The starting design is a 65-residue helical minibinder that rests against its target, a mammalian sulfurtransferase, mainly through its first and fourth helices.

Target sequence: HTFIYLFSLFPACSPELRSSEGGHHLFCTAASQNITYKELKKLLHSKSKSNFLIDVREPWEILQCGQIPGSLNIPLGEIDQALQMNSEDFKEKYNQDMPSKSDNLVFCCLGGVRSKKALSTALLLGYESARHYPGGWKEWESYEYPEKKK

Starting design: QEFSPPEREFIDYMKENLRQMLSSPDFQKDPEKYLKSSEEGRNMKRFVEENPEMAKEMMREVLNQ

Backbone model:
């Protein structure tokens, strides 16, 4: 009853989310491991086959909200195995060519926590150009559909 | 009653979406039209229909605030 008729005022803006305090620790890491919304948009626009965006959310989250265009959904729990598959098995399972170790591999999730874990795994496996999009779906959605979020 | 970490994150995300919807001028003018015609309204309906336990927790937390 009350759920349906609740009326409240909420702040309209959603700046970039930062969950860590990070200052000087993040200086080198941010320069090499993070990608901004603008950089991600540019990367996706280029349509290069060396660019890979992997969304590590669970499939039900994708069904609920959608995903960043061009992203491949590989849940976080599958990342370690997926990046160690042979290319034939990867293509069969994900219907996309396996990224090479030198590709621009970017991870995203809802808000940056899971994608940072996926990034750590990828770096350990030799994906030296890997980065993550810390703003995640929440930030992407706010920039792409601002009129729905006023 | 117990939610995994991804489910907990998603509940928190949907709580913010619900608060924004409830305060939206378009929702306040005509809630039924908003829920039927807007992307956010359709997403909220789909969430409630497909995820009843998370939706119940979301609504409980918003109303207890």

On binder helix 1, Phe10 lies against target Trp60, Gln64 and Cys65, Tyr13 hydrogen-bonds to target Trp137 and Glu141, and Glu9 pairs with target Arg114. Helix 4 runs past target Gln64 and Lys148. All structures and binding effects here are computed, not measured, and may be mistaken. Every mutation is in the binder.

## Trial 1: positions 19 and 51

Arg19 has no lasting target contact, and Asn51, in a loop, grazes target Gln64. What happens on changing arginine 19 to methionine and asparagine 51 to methionine?

Result: Predicted affinity increases greatly, and this variant becomes the baseline. Met51 lies against target Trp60 and Gln64, while Met19 stays unengaged. Nonpolar contact with the tryptophan ring plausibly helps, though the mutations are not tested separately.

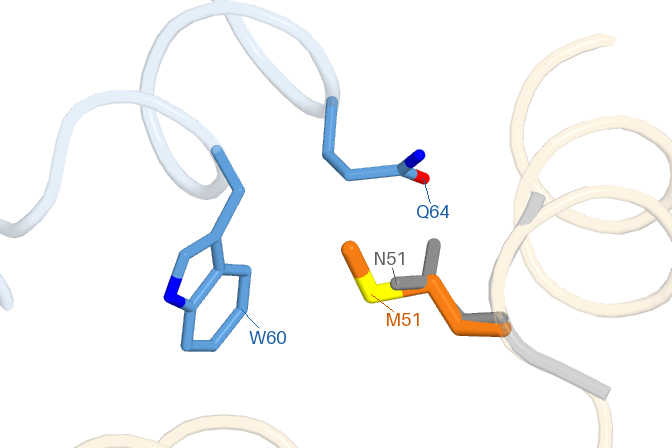
Asparagine 51 to methionine near target Trp60 and Gln64, with the old side chain gray, the new one orange and target residues blue. Each close-up shows one of several predicted models, with close polar atoms joined by dashes; some don't hold up in repeat predictions, and the text doesn't count them.

## Trial 2: positions 7 and 10

Glu7 touches target Trp60, and Phe10 contacts target Trp60, Gln64 and Cys65. What follows from glutamate 7 to alanine with phenylalanine 10 to methionine?

Result: Computed binding goes down sharply, and no reliable pose emerges. Both mutations could reduce packing around target Trp60, so neither can be singled out.

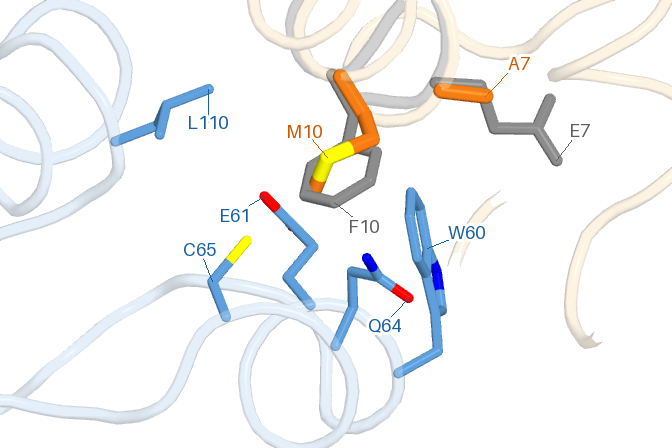
Phenylalanine 10 to methionine and glutamate 7 to alanine, with target Trp60, Gln64 and Cys65.

## Trial 3: positions 10 and 50

Phe10 sits by target Trp60, Gln64 and Cys65, and Glu50, on helix 4, hydrogen-bonds to that same Gln64. How do phenylalanine 10 to tyrosine and glutamate 50 to isoleucine fare?

Result: The pair is predicted to be strongly deleterious, and the binder cannot be placed with confidence. The added hydroxyl may fit poorly, and isoleucine's side chain cannot hydrogen-bond.

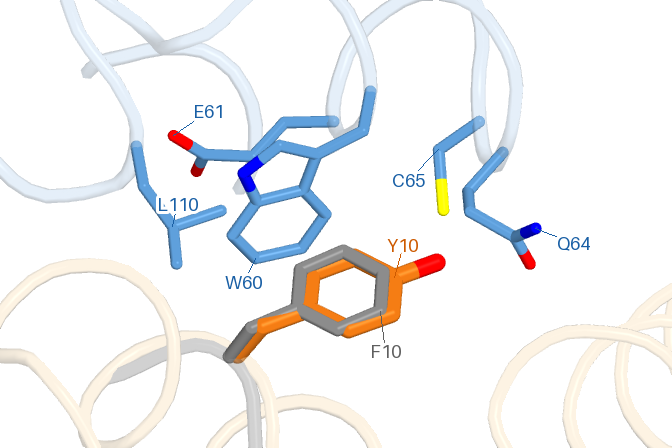
Phenylalanine 10 to tyrosine, overlaid on the earlier pose beside target Trp60, Gln64 and Cys65.

## Trial 4: positions 13 and 51

Tyr13 contacts target Cys65, Leu110 and Lys138 and hydrogen-bonds to Trp137 and Glu141, while binder Met51 covers target Trp60 and Gln64. What about tyrosine 13 to leucine with methionine 51 to threonine?

Result: Predicted affinity decreases steeply, leaving the pose uncertain. Leucine lacks tyrosine's ring and hydroxyl, and threonine lacks methionine's reach; either loss could matter.

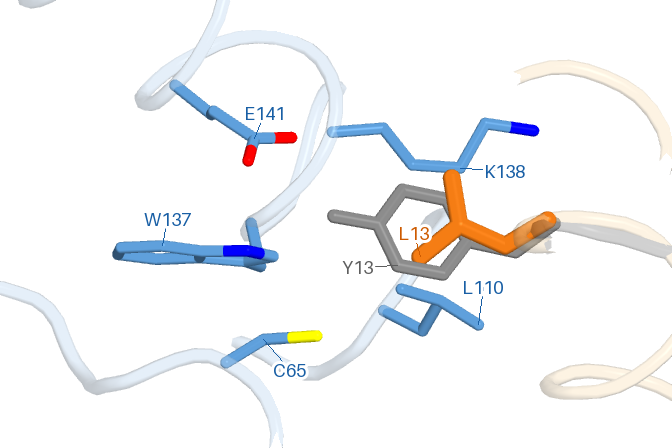
Tyrosine 13 to leucine, overlaid on the earlier pose near target Leu110, Trp137 and Glu141.

## Trial 5: positions 19 and 50

Met19 has no stable partner, whereas Glu50 hydrogen-bonds to target Gln64. What is the effect of methionine 19 to arginine with glutamate 50 to asparagine?

Result: Computed binding goes up, and both mutations enter the baseline. Arg19 remains unengaged and Asn50 only brushes target Gln64. The binder shifts, its Asn43 hydrogen-bonding to that glutamine and its Tyr13 settling against target Glu141, while its Glu16 loses a salt bridge to target Lys138. The gain may come from this repositioning.

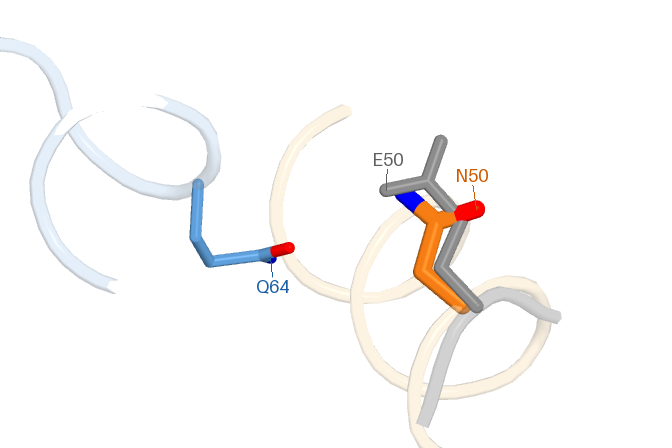
Glutamate 50 to asparagine beside target Gln64.

## Trial 6: position 46

Arg46, on helix 4, hydrogen-bonds to the backbone of target Gln64. What does arginine 46 to leucine do?

Result: Predicted affinity decreases greatly. Leu46 rests against target Gln64 without the hydrogen bond, and binder Asn43 also loses a hydrogen bond to that residue. A nonpolar side chain probably suits this polar spot poorly.

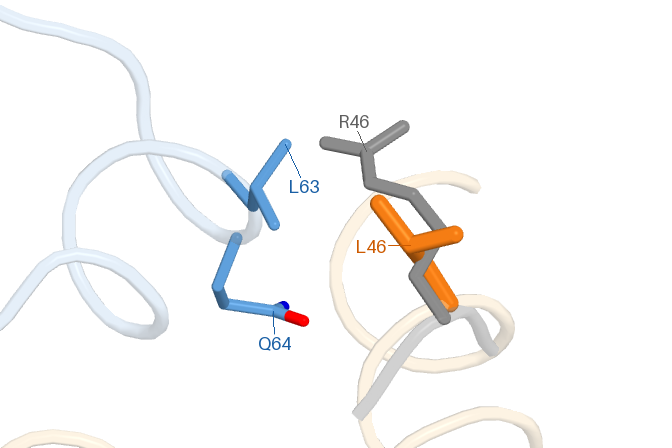
Arginine 46 to leucine beside target Leu63 and Gln64.

## Trial 7: position 40

Glu40, on helix 4, touches target Lys148 and hydrogen-bonds to the backbone there and at Lys149. How does the charge reversal glutamate 40 to lysine fare?

Result: It is predicted to be neutral and is not kept. Lys40 skims target Glu141 and Glu147. Binder Asn43 loses its hydrogen bonds to target Gln64, but new packing, including binder Phe10 against target Glu61, may compensate.

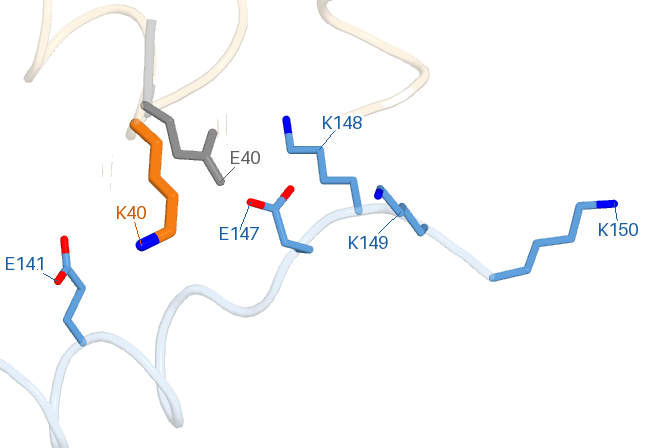
Glutamate 40 to lysine among target Glu141, Glu147, Lys148 and Lys149.

## Trial 8: position 13

Tyr13 nestles among target Cys65, Leu110, Lys138 and Glu141, hydrogen-bonding to the last. What comes of tyrosine 13 to tryptophan?

Result: Computed binding goes far down, with no dependable pose. The larger ring probably fits this site badly, and it lacks tyrosine's hydroxyl.

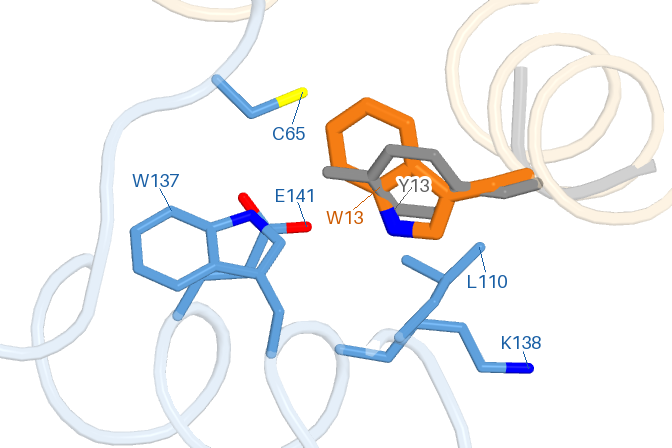
Tyrosine 13 to tryptophan, overlaid on the earlier pose among target Cys65, Leu110, Lys138 and Glu141.

## Trial 9: position 39

Glu39, on helix 4, touches target Lys148. How does the charge reversal glutamate 39 to arginine fare?

Result: Predicted affinity increases, and Arg39 joins the baseline. It lies against target Glu141 and Tyr145 and forms a salt bridge with the glutamate. A long, positive side chain appears to suit this acidic and aromatic patch, even though binder Asn43 gives up its hydrogen bonds to target Gln64.

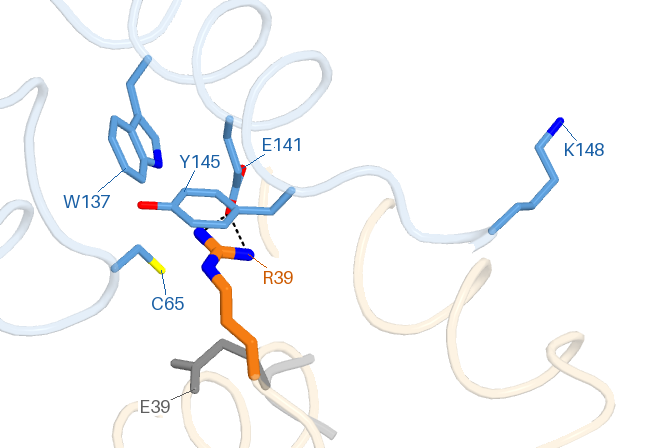
Glutamate 39 to arginine near target Glu141, Tyr145 and Lys148.

## Trial 10: positions 7 and 46

Glu7 touches target Trp60, and Arg46 lies against target Gln64, bonding to its backbone. What follows from glutamate 7 to glutamine with arginine 46 to leucine?

Result: The combination is predicted to be highly deleterious. Gln7 keeps the tryptophan contact, but Leu46 hardly reaches target Gln64. Leucine is the likelier cause, given its effect alone in trial 6.

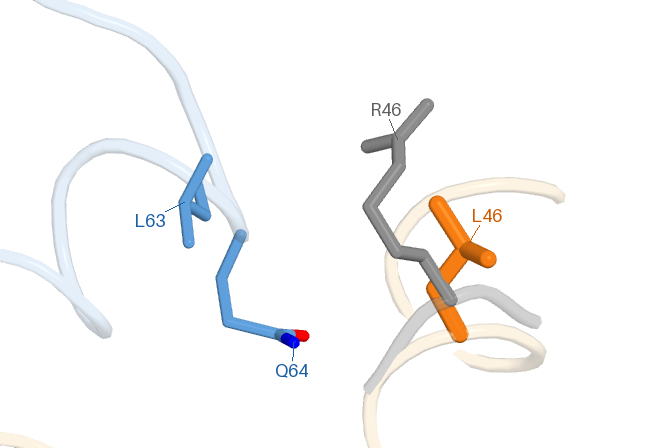
Arginine 46 to leucine, with target Leu63 and Gln64.

## Trial 11: positions 6 and 20

On helix 1, Pro6 rests on target Glu58, and Gln20 has no persistent contact. What about proline 6 to arginine with glutamine 20 to asparagine?

Result: Computed binding goes down heavily, and the binder's placement is unresolved. Arginine may be too bulky for proline's spot despite the nearby negative charge, though its effect is not isolated.

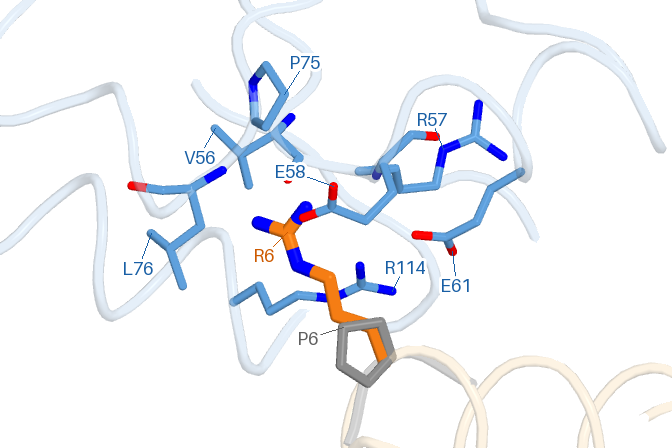
Proline 6 to arginine, overlaid on the earlier pose near target Glu58, Glu61 and Arg114.

## Trial 12: position 9

Glu9 forms a salt bridge with target Arg114. What does glutamate 9 to isoleucine do?

Result: Predicted affinity decreases sharply, and no trustworthy pose is found. Isoleucine cannot pair with a positive charge, which suggests that the salt bridge helps anchor helix 1.

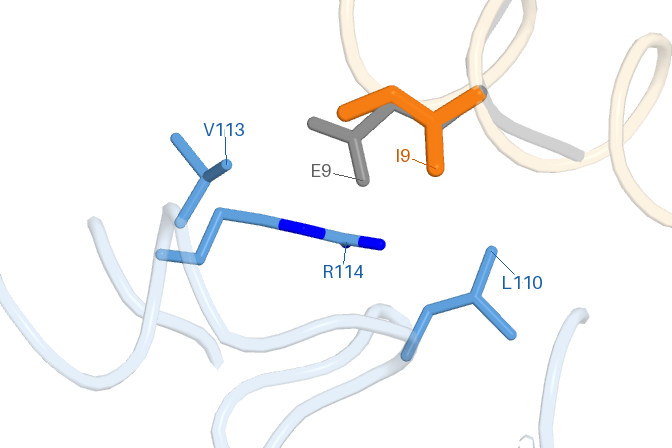
Glutamate 9 to isoleucine, overlaid on the earlier pose beside target Leu110, Val113 and Arg114.

## Trial 13: position 20

Gln20 makes no consistent contact with the target. What is the effect of glutamine 20 to phenylalanine?

Result: Computed binding is essentially unchanged, and the baseline stands. Phe20 reaches Lys150, the target's last residue, which may be too mobile to offer much grip.

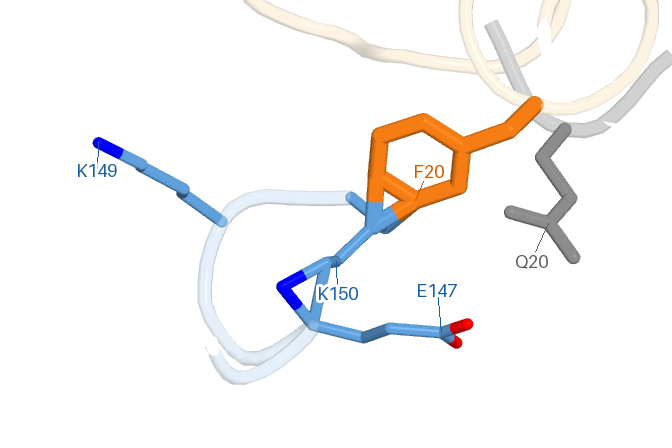
Glutamine 20 to phenylalanine near target Glu147, Lys149 and Lys150.

## Trial 14: position 46

Arg46 contacts target Gln64 and hydrogen-bonds to its backbone. What comes of arginine 46 to asparagine?

Result: The mutation is predicted to be neutral and is not carried forward. The pose shifts, and Asn46 only grazes target Gln64. Arginine's hydrogen bond therefore seems dispensable, and the contrast with leucine suggests that polarity matters more.

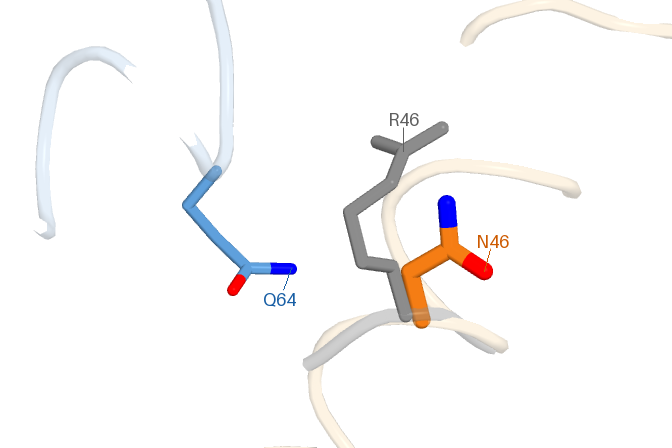
Arginine 46 to asparagine beside target Gln64, with the old binder overlaid on the new pose.

## Trial 15: positions 6 and 43

Pro6 touches target Glu58, and Asn43, on helix 4, touches target Cys65. How do proline 6 to phenylalanine and asparagine 43 to tyrosine fare?

Result: Predicted affinity decreases greatly, with no convincing pose. Either large ring could crowd the interface where a compact residue fits.

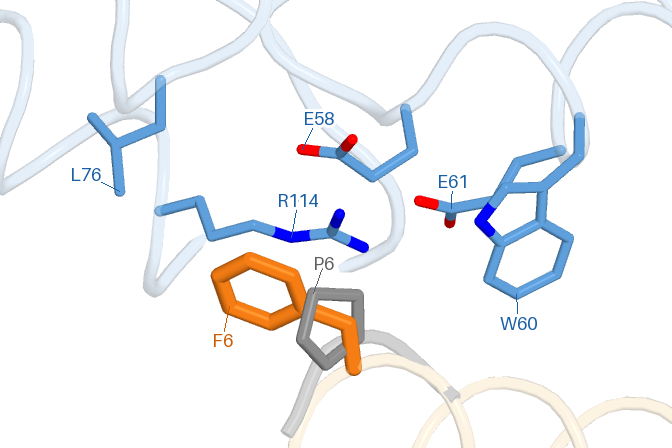
Proline 6 to phenylalanine near target Glu58, Trp60 and Arg114.

## Trial 16: position 10

Phe10 now contacts target Trp60, Glu61, Gln64 and Cys65. What does phenylalanine 10 to leucine do?

Result: Computed binding goes down steeply. Leu10 retains target Trp60 and Gln64 but loses Glu61 and Cys65; the pose shifts, and binder Met54 leaves target Trp60. Hydrophobicity alone seems insufficient, and the broad, flat ring probably covers this target helix better.

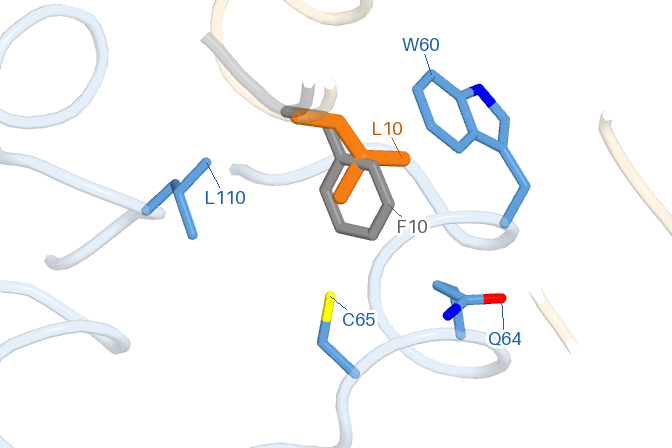
Phenylalanine 10 to leucine near target Trp60, Gln64 and Cys65, with the old binder overlaid on the new pose.

## Trial 17: positions 10 and 39

Phe10 spans target Trp60, Glu61, Gln64 and Cys65, while binder Arg39 engages target Glu141 and Tyr145. What follows from phenylalanine 10 to tyrosine with arginine 39 to methionine?

Result: The pair is predicted to be strongly deleterious. In a shifted pose, Tyr10 keeps only target Trp60, and Met39 touches target Lys148 with no salt bridge. The added hydroxyl and the lost charge may both contribute.

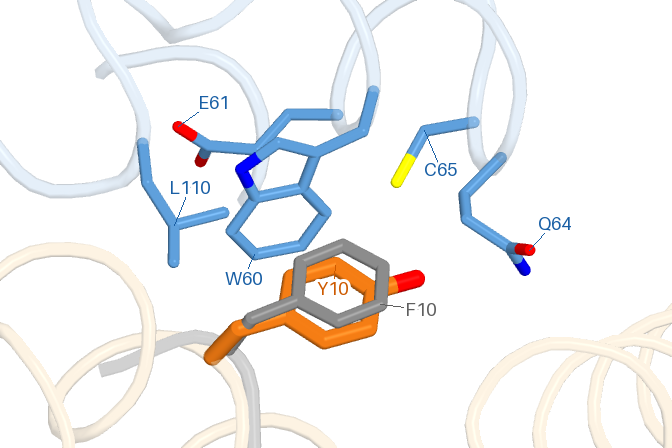
Phenylalanine 10 to tyrosine among target Trp60, Glu61, Gln64 and Cys65.

## What the predictions favor

The best design is the variant from trial 9, with predicted affinity far above that of the start. It carries glutamate 39 to arginine, glutamate 50 to asparagine and asparagine 51 to methionine.

Final design: QEFSPPEREFIDYMKENLRQMLSSPDFQKDPEKYLKSSREGRNMKRFVENMPEMAKEMMREVLNQ

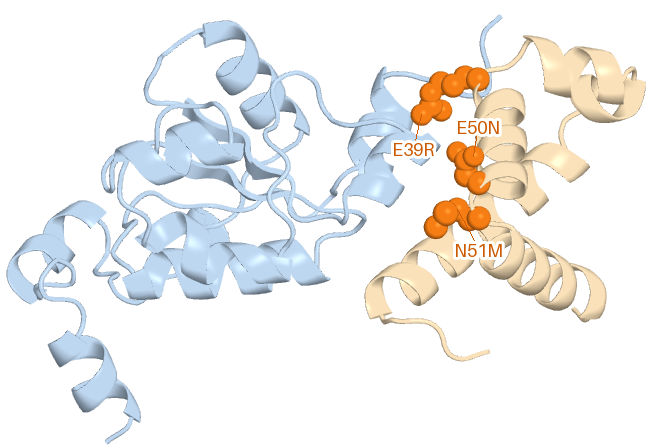
The final complex, with the target pale blue, the binder pale orange and side chains that differ from the start as orange spheres.

On binder helix 1, the predictions favor an acidic residue at position 9 for target Arg114, phenylalanine at 10 for the target helix bearing Trp60 and Gln64, and tyrosine at 13 for target Trp137 and Glu141. On helix 4, they favor arginine at 39 facing target Glu141 and Tyr145, and a polar residue at 46. Methionine at 51, asparagine at 50 and compact residues at 6 and 43 also look preferable, although that evidence comes from paired mutations.

The predictions argue against leucine at binder position 10 or 46, isoleucine at 9 and tryptophan at 13. Even similar side chains appear to be poor substitutes in the core of the interface, whereas contacts with the target's lysine-rich tail seem to add little.